Fitting a nanobody to a FeoA-like domain

How does a binder cover a patch where greasy and charged side chains sit side by side? Leucine, methionine and tyrosine offer surface to bury, but the neighboring arginines, lysines and aspartate are costly to pull out of water without a polar partner. That is the problem at this site on a FeoA-like domain-containing ferrous iron transporter protein from Bacillota. Every structure and binding outcome here comes from computation, and none from measurement.

Target: MKTLEQLNIGDKMIVKNLSKESTVRRRLLDMGITPGVSLEVTGKAPFGDPIEILVRGYKLSLRKNEAESVMGE

Starting nanobody: QVQLQESGGGLVQPGGSLRLSCAASGSVSSILLMGWYRQAPGKQREQVATINRYGTPLYADSVKGRFTISRDNAKNTVYLQMNSLKPEDTAVYYCNALSLISEDSVEESWGQGTQVTVSS

Computed backbone of the complex, before any changes:
């Protein structure tokens, strides 16, 4: 099990769990980052913040703490 | 346990406009995200626009500036205003809803689709 923050550009993940911290979890859900969804890392700034992903056909930018809160395989 | 009903498709000339509607019924309080996907013959279904429960939209690059998604929470309905239509917008448009049914479980719901044809 890895976090989204640990992925490199081009890596893919199927989301398994989200952080239980309610504010971050709610933000992720509202962006469509939900258990079972497939995503791909499409960009990553030098220190891993922000991280760009492709999910559900659209691109999102995530802060490092948001990416650390997404876990999957 | 969310049912979606689309309407508003049709035939229109290039440069024209259409407004699609998608009414949700059933377990609507669980909906996180609603939106529109489209599928042209021989192509994969692609995201067009989504809107979350706070009204924040996301658009595919191909439709930015031309399409506007909006919602009416009292009616549990989302709308897609499609302006400056092009032949490449021709597709079956599907309404989609993403619902949270438990802490770790989501359910996707799809409408039956409505045809949009942009032709001279």
């Amino acid at each position: 099990m890895k976090t989204l923050e640990q992925l490199n550009i081009g890596d893919k993940m199927i989301v398994k769990n989200l952080s239980k911290e309610s504010t971050v979890r709610r933000r992720l859900l509202d962006m469509g980052i939900t258990p079972g969804v497939s995503l791909e890392v499409t960009g990553k700034a030098p220190f891993g913040d922000p991280i760009e992903i492709l999910v559900r056909g659209y691109k999102l930018s995530l802060r490092k703490n948001e990416a650390e809160s997404v876990m999957g395989e | 346990q969310v049912q979606l009903q689309e309407s508003g498709g049709g035939l229109v000339q290039p440069g024209g406009s259409l407004r699609l509607s998608c009414a949700a019924s059933g377990s609507v309080s669980s909906i996180l995200l609603m939106g529109w996907y489209r599928q042209a013959p021989g192509k994969q279904r692609e995201q067009v626009a989504t809107i979350n429960r706070y009204g924040t939209p996301l658009y595919a690059d191909s439709v930015k500036g031309r399409f506007t998604i909006s919602r009416d929470n009292a009616k549990n309905t989302v709308y897609l205003q499609m302006n400056s239509l092009k032949p490449e917008d021709t597709a079956v448009y599907y309404c989609n809803a993403l619902s949270l049914i438990s802490e770790d479980s989501v359910e996707e719901s799809w409408g039956q689709g409505t045809q949009v044809t942009v032709s001279s």

Residues are numbered sequentially along each chain, not by an antibody scheme. A script chooses the substitutions, always in the nanobody, and each mutant is compared with the template, the best design so far.

What is the expected effect of isoleucine in place of Leu32 and aspartate in place of Glu108? Leu32, in CDR1, rests on the target's Leu29, while Glu108, in CDR3, forms a salt bridge with its Arg56.

Prediction: Binding is likely impaired. No reliable complex emerges. Earlier branching could spoil the leucine's fit, or the shorter acid could fall short of the arginine.

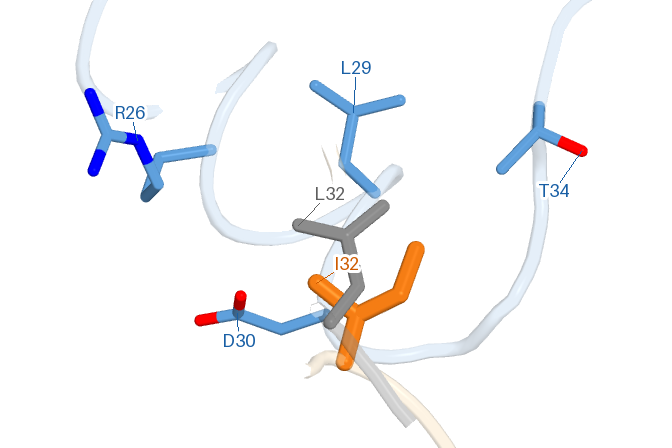
Isoleucine in place of Leu32 near the target's Leu29 and Thr34, with old side chains gray, new ones orange and target residues blue. Here and below, any dashes link polar atoms that lie close in one sampled model; the text goes by what most predictions agree on, which may be fewer bonds.

Do arginine in place of Tyr54 and methionine in place of Leu58 reduce predicted affinity? These CDR2 residues lie against the target's Asp30 and Tyr58, respectively.

Prediction: No, affinity seems to rise sharply, and this mutant becomes the template. Arg54 only grazes Asp30, while Met58 reaches the target's Leu60 as well as Tyr58. The nanobody's Asn52 gains a hydrogen bond to the Asp30 backbone and its Gln47 meets Arg56, although its Tyr37 loses a bond to the Arg56 backbone. Wider hydrophobic coverage may help, but neither substitution can claim the gain alone.

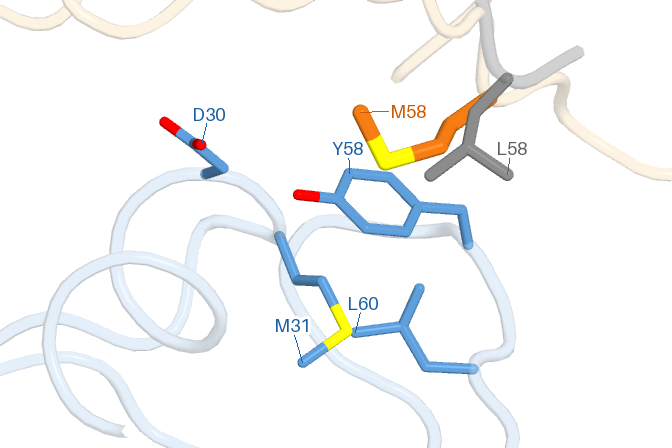
Methionine in place of Leu58, with the target's Asp30, Met31, Tyr58 and Leu60.

Where does phenylalanine in place of Tyr59 stand against the template? This CDR2 tyrosine only brushes the target's Tyr58.

Prediction: Ahead, so Phe59 is kept. The ring remains just as peripheral without its hydroxyl, and the contacts do not explain the gain.

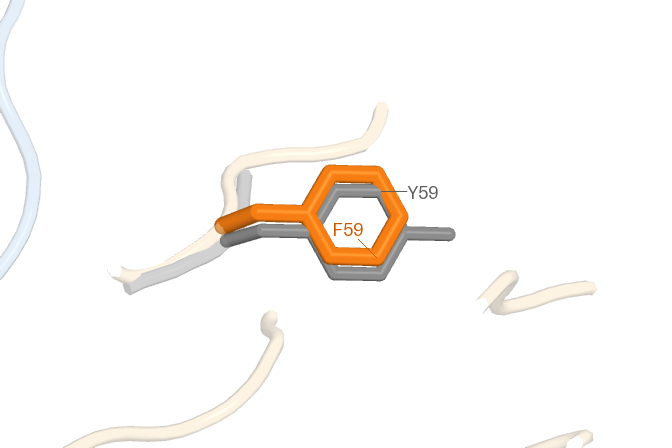
Phenylalanine in place of Tyr59, with no target residue near enough to draw.

Are methionine in place of Glu103 and serine in place of Asp104 an improvement? In the template's CDR3, Glu103 pairs with the target's Lys20 and makes a backbone hydrogen bond to Arg25, while Asp104 skims Pro35.

Prediction: No, a large regression. Met103 leans on Arg25 with neither polar link, and Ser104 stays marginal. The nanobody's Gln47 and Thr50 gain hydrogen bonds to the target's Tyr58, but these apparently cannot offset removing two acids beside a basic patch.

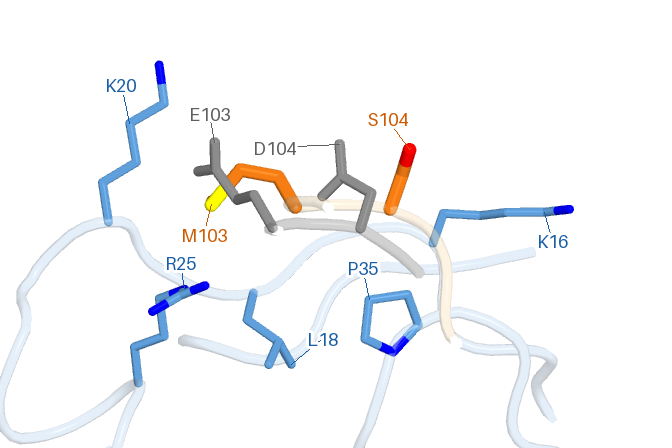
Methionine in place of Glu103 and serine in place of Asp104, near the target's Lys20, Arg25 and Pro35.

Do tyrosine in place of Asn52 and phenylalanine in place of Met58 weaken or strengthen modelled binding? Asn52 bonds to the backbone of the target's Asp30, and Met58 covers its Tyr58 and Leu60.

Prediction: They weaken it greatly, leaving no convincing docked arrangement. Losing the asparagine's hydrogen bond is a plausible cause, though the pair cannot be separated here.

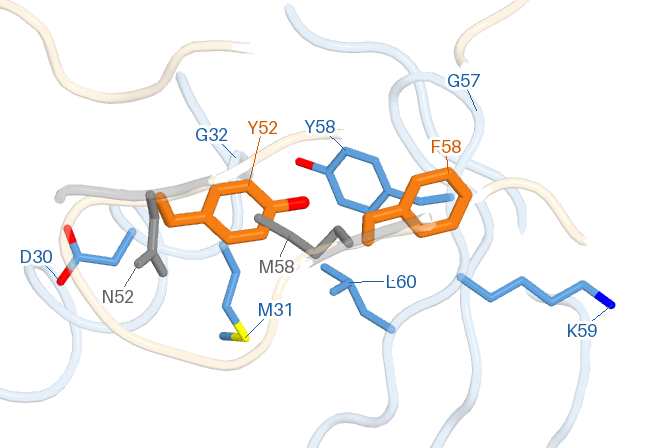
Tyrosine in place of Asn52 and phenylalanine in place of Met58, overlaid on the template's pose near the target's Asp30, Tyr58 and Leu60.

What should we expect from leucine in place of Thr50? This CDR2 threonine sits against the target's Tyr58.

Prediction: Binding is likely much impaired. Leu50 still meets Tyr58, but the nanobody's Arg53 loses its salt bridge to Asp30, and its Leu33 and Gln47 slip off the target's Gly32 and Gly57. With these neighbors, the larger side chain may unsettle the surrounding fit.

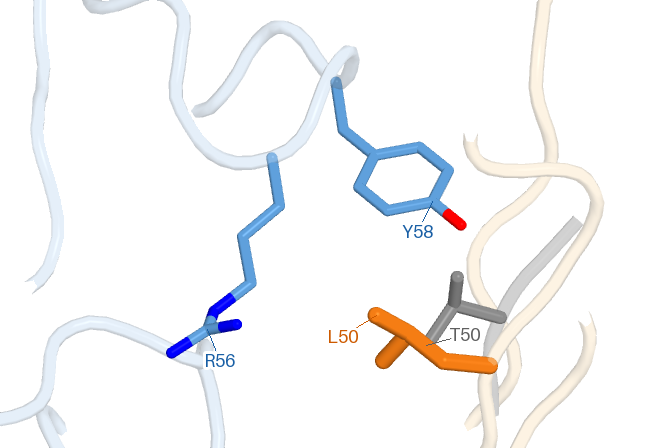
Leucine in place of Thr50, beside the target's Arg56 and Tyr58.

Do serine in place of Asn52 and lysine in place of Arg54 lower predicted affinity? Both positions face the target's Asp30, Asn52 bonding to its backbone and Arg54 hardly touching it.

Prediction: Yes, affinity seems to fall. Both new residues make only glancing contact with Asp30. Serine is probably too short to keep the hydrogen bond, and a new salt bridge from the nanobody's Asp104 to Arg25 does not rescue the mutant.

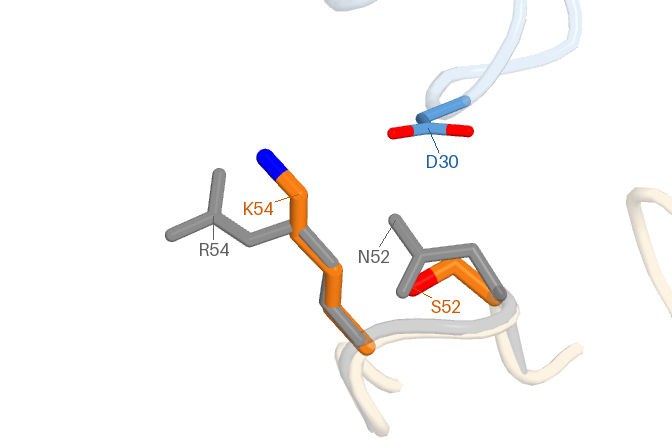
Serine in place of Asn52 and lysine in place of Arg54, around the target's Asp30.

Where do tyrosine in place of Leu33 and phenylalanine in place of Leu98 leave the design? Leu33, in CDR1, lies on the target's Gly32, and Leu98, in CDR3, on its Arg56.

Prediction: Far behind the template, without a trustworthy binding pose. One or both rings may be too bulky where the chains approach closely.

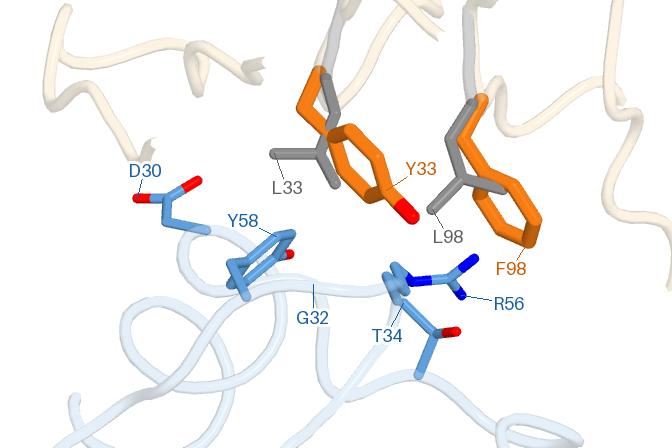
Tyrosine in place of Leu33 and phenylalanine in place of Leu98, overlaid on the template's pose near the target's Gly32 and Arg56.

Do phenylalanine in place of Leu32 and arginine in place of Leu98 improve matters? The leucines contact the target's Leu29 and Arg56, respectively.

Prediction: No, a severe regression, with no dependable placement on the target. Arg98 would bring positive charge toward Arg56, and the ring at 32 could also fit poorly.

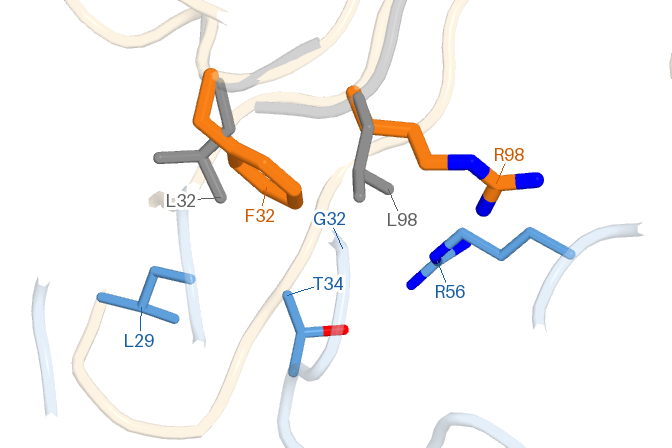
Phenylalanine in place of Leu32 and arginine in place of Leu98, overlaid on the template's pose near the target's Leu29 and Arg56.

Is modelled binding weaker or stronger with glutamine in place of Leu33 and leucine in place of Arg54? Leu33 covers the target's Gly32, while Arg54 sits at the fringe of Asp30.

Prediction: Much weaker, and the complex is too uncertain to read contacts from. Burying a polar amide may be costly, as may removing positive charge near an aspartate.

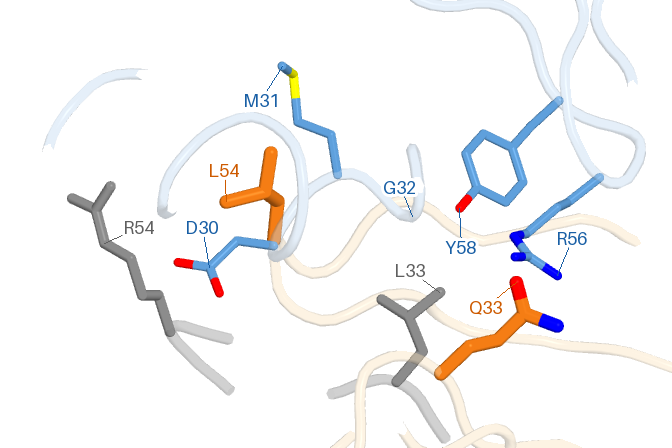
Glutamine in place of Leu33 and leucine in place of Arg54, near the target's Asp30 and Gly32.

What is the outlook for leucine in place of Thr50 together with phenylalanine in place of Met58? Both current residues touch the target's Tyr58, and Met58 also reaches Leu60.

Prediction: Binding is likely improved, and both substitutions enter the template. Leu50 stays on Tyr58, while Phe58 spans the target's Met31, Tyr58 and Leu60. The nanobody again gives up the Arg53 salt bridge and Leu33's packing on Gly32. Since Leu50 alone fares badly, the ring makes the difference in this setting, probably by filling the hydrophobic patch more completely. That also points to Tyr52 as the trouble in the earlier Phe58 mutant.

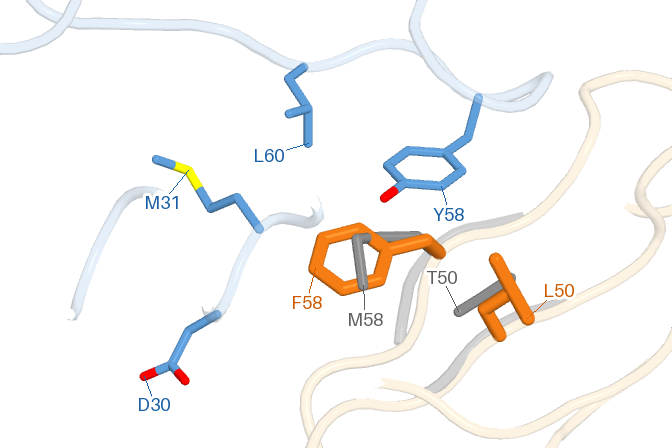
Leucine in place of Thr50 and phenylalanine in place of Met58, with the target's Met31, Tyr58 and Leu60.

Does asparagine in place of Asp104 cost any predicted affinity? The aspartate makes only light contact with the target's Pro35.

Prediction: No, affinity seems steady, and the template keeps Asp104. Asn104 settles closer against Pro35 to no evident benefit. This charge looks dispensable, which suggests that Glu103 mattered more when both acids were removed.

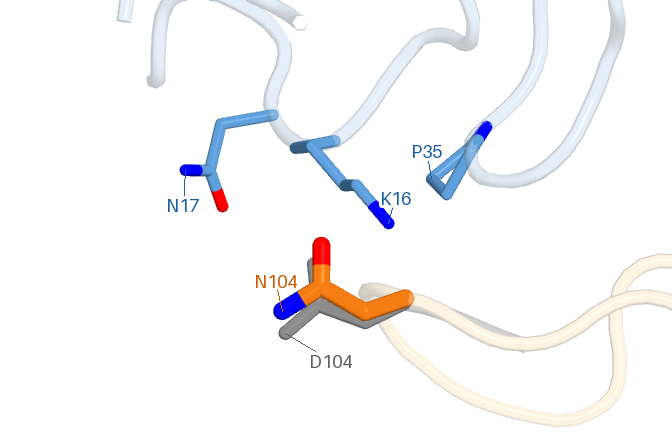
Asparagine in place of Asp104, near the target's Lys16, Asn17 and Pro35.

How does phenylalanine in place of Leu32, on its own, compare with the template? The leucine nestles against the target's Leu29.

Prediction: Far behind. Phe32 touches both Leu29 and the target's Thr34, so extra contact is no guarantee of a better design. A rigid ring may be the wrong shape for this spot.

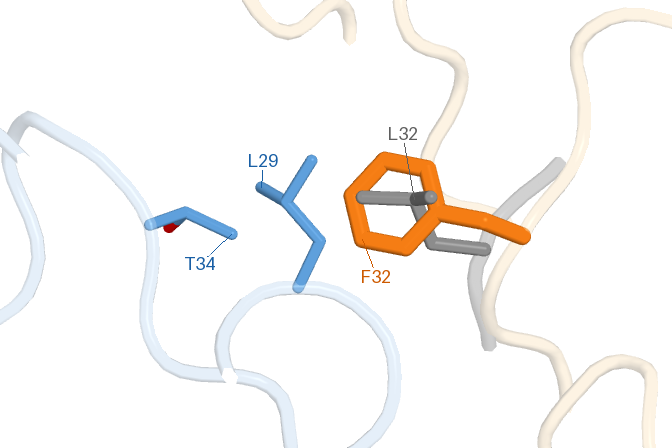
Phenylalanine in place of Leu32, beside the target's Leu29 and Thr34.

Are valine in place of Leu33 and serine in place of Leu50 a step forward? Leu33 now lightly brushes the target's Asp30, Gly32, Arg56 and Tyr58, and Leu50 presses on Tyr58.

Prediction: No, a big step back. Val33 makes only faint contacts, and Ser50 scarcely reaches Tyr58. The nanobody's Tyr37 hydrogen bond and Arg53 salt bridge return, though Arg53 also nears the target's like-charged Arg26. The smaller side chains probably leave the interface underpacked.

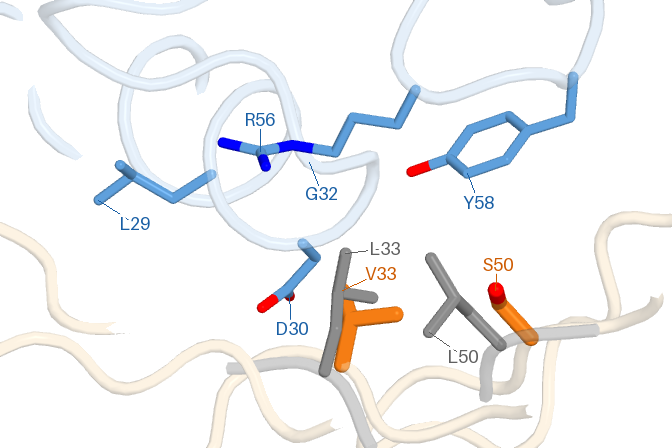
Valine in place of Leu33 and serine in place of Leu50, near the target's Leu29, Gly32 and Tyr58.

Does arginine in place of Asn52 weaken or strengthen predicted binding? The asparagine donates a hydrogen bond to the backbone of the target's Asp30.

Prediction: It weakens it greatly. Arg52 bonds to the Met31 backbone instead and lies against the target's Met31 and Tyr58. The pose shifts, and the nanobody's Gln47 loses its hold on Arg56, Gly57 and Tyr58. Arginine seems too long for the link that asparagine makes.

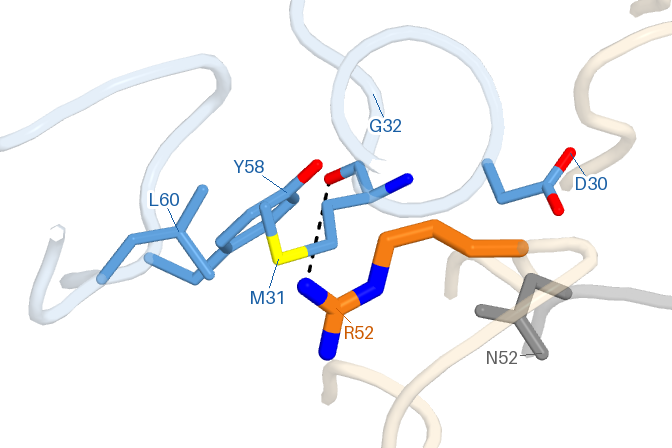
Arginine in place of Asn52, near the target's Asp30, Met31 and Tyr58.

What outcome is expected for glutamine in place of Leu98 and leucine in place of Val106? These CDR3 residues rest on the target's Arg56 and Thr34, respectively.

Prediction: Binding is likely much impaired. Gln98 adds a hydrogen bond to Arg56 and Leu106 stays on Thr34, but the nanobody's Leu100 comes off Leu29 and its Arg54 approaches the target's Arg26. Lost packing and charge repulsion may outweigh the new bond.

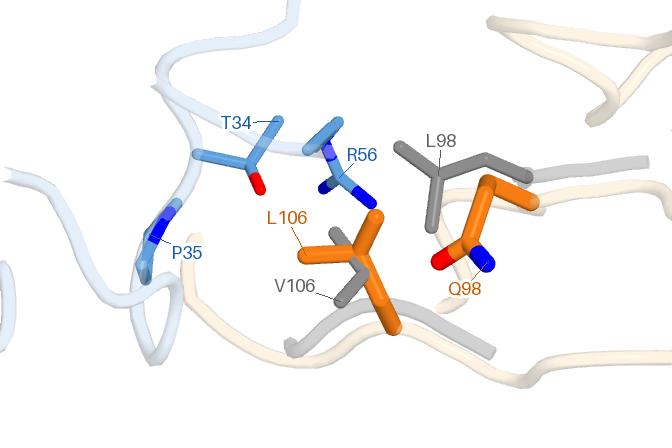
Glutamine in place of Leu98 and leucine in place of Val106, with the target's Thr34, Pro35 and Arg56.

Do methionine in place of Leu32 and glutamine in place of Arg54 reduce predicted affinity? Leu32 contacts the target's Leu29, and Arg54 just reaches Asp30.

Prediction: Yes, affinity seems to decrease. Met32 keeps the Leu29 contact, and Gln54 grazes Arg26 and Asp30. The contacts change too little to show why.

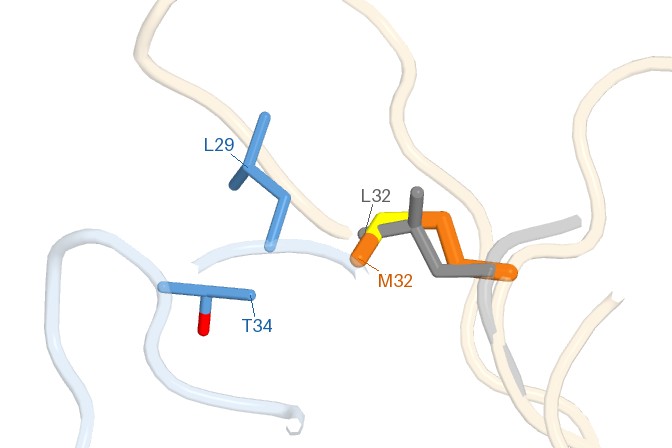
Methionine in place of Leu32, beside the target's Leu29 and Thr34.

The best design overall carries Leu50, Arg54, Phe58 and Phe59, all in CDR2. It is predicted to bind far better than the starting nanobody, with a confidently modelled interface.

Final nanobody: QVQLQESGGGLVQPGGSLRLSCAASGSVSSILLMGWYRQAPGKQREQVALINRRGTPFFADSVKGRFTISRDNAKNTVYLQMNSLKPEDTAVYYCNALSLISEDSVEESWGQGTQVTVSS

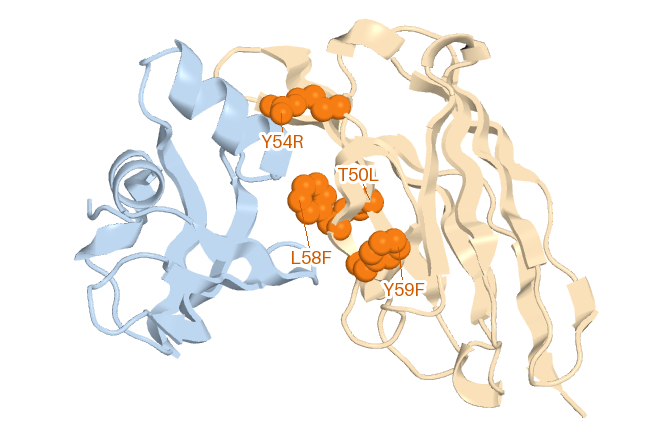
The final complex, with the target pale blue, the nanobody pale orange and side chains that differ from the start as orange spheres.

The predictions favor hydrophobic cover for the target's Met31, Tyr58 and Leu60, supplied by Phe58 and Leu50 as a pair, with framework Gln47 along Arg56, Gly57 and Tyr58. They favor medium-sized aliphatic side chains elsewhere: Leu32 and Leu100 on the target's Leu29, Leu98 on Arg56 and Val106 on Thr34. The polar anchors are a compact amide, Asn52, at the Asp30 backbone, Glu103 at Arg25 and framework Asp61 paired with the target's Lys59. Phe59 is preferred to tyrosine for unclear reasons, while Arg54 and Leu33 are worth keeping, though neither is tested alone.

The clearest things to avoid in the nanobody, by these predictions, are a ring at 32, a long side chain at 52 and leucine at 50 without its aromatic partner. Paired substitutions also caution against replacing Leu98 or stripping the acid from 103. An added hydrogen bond or salt bridge does not appear to pay if the surrounding packing suffers.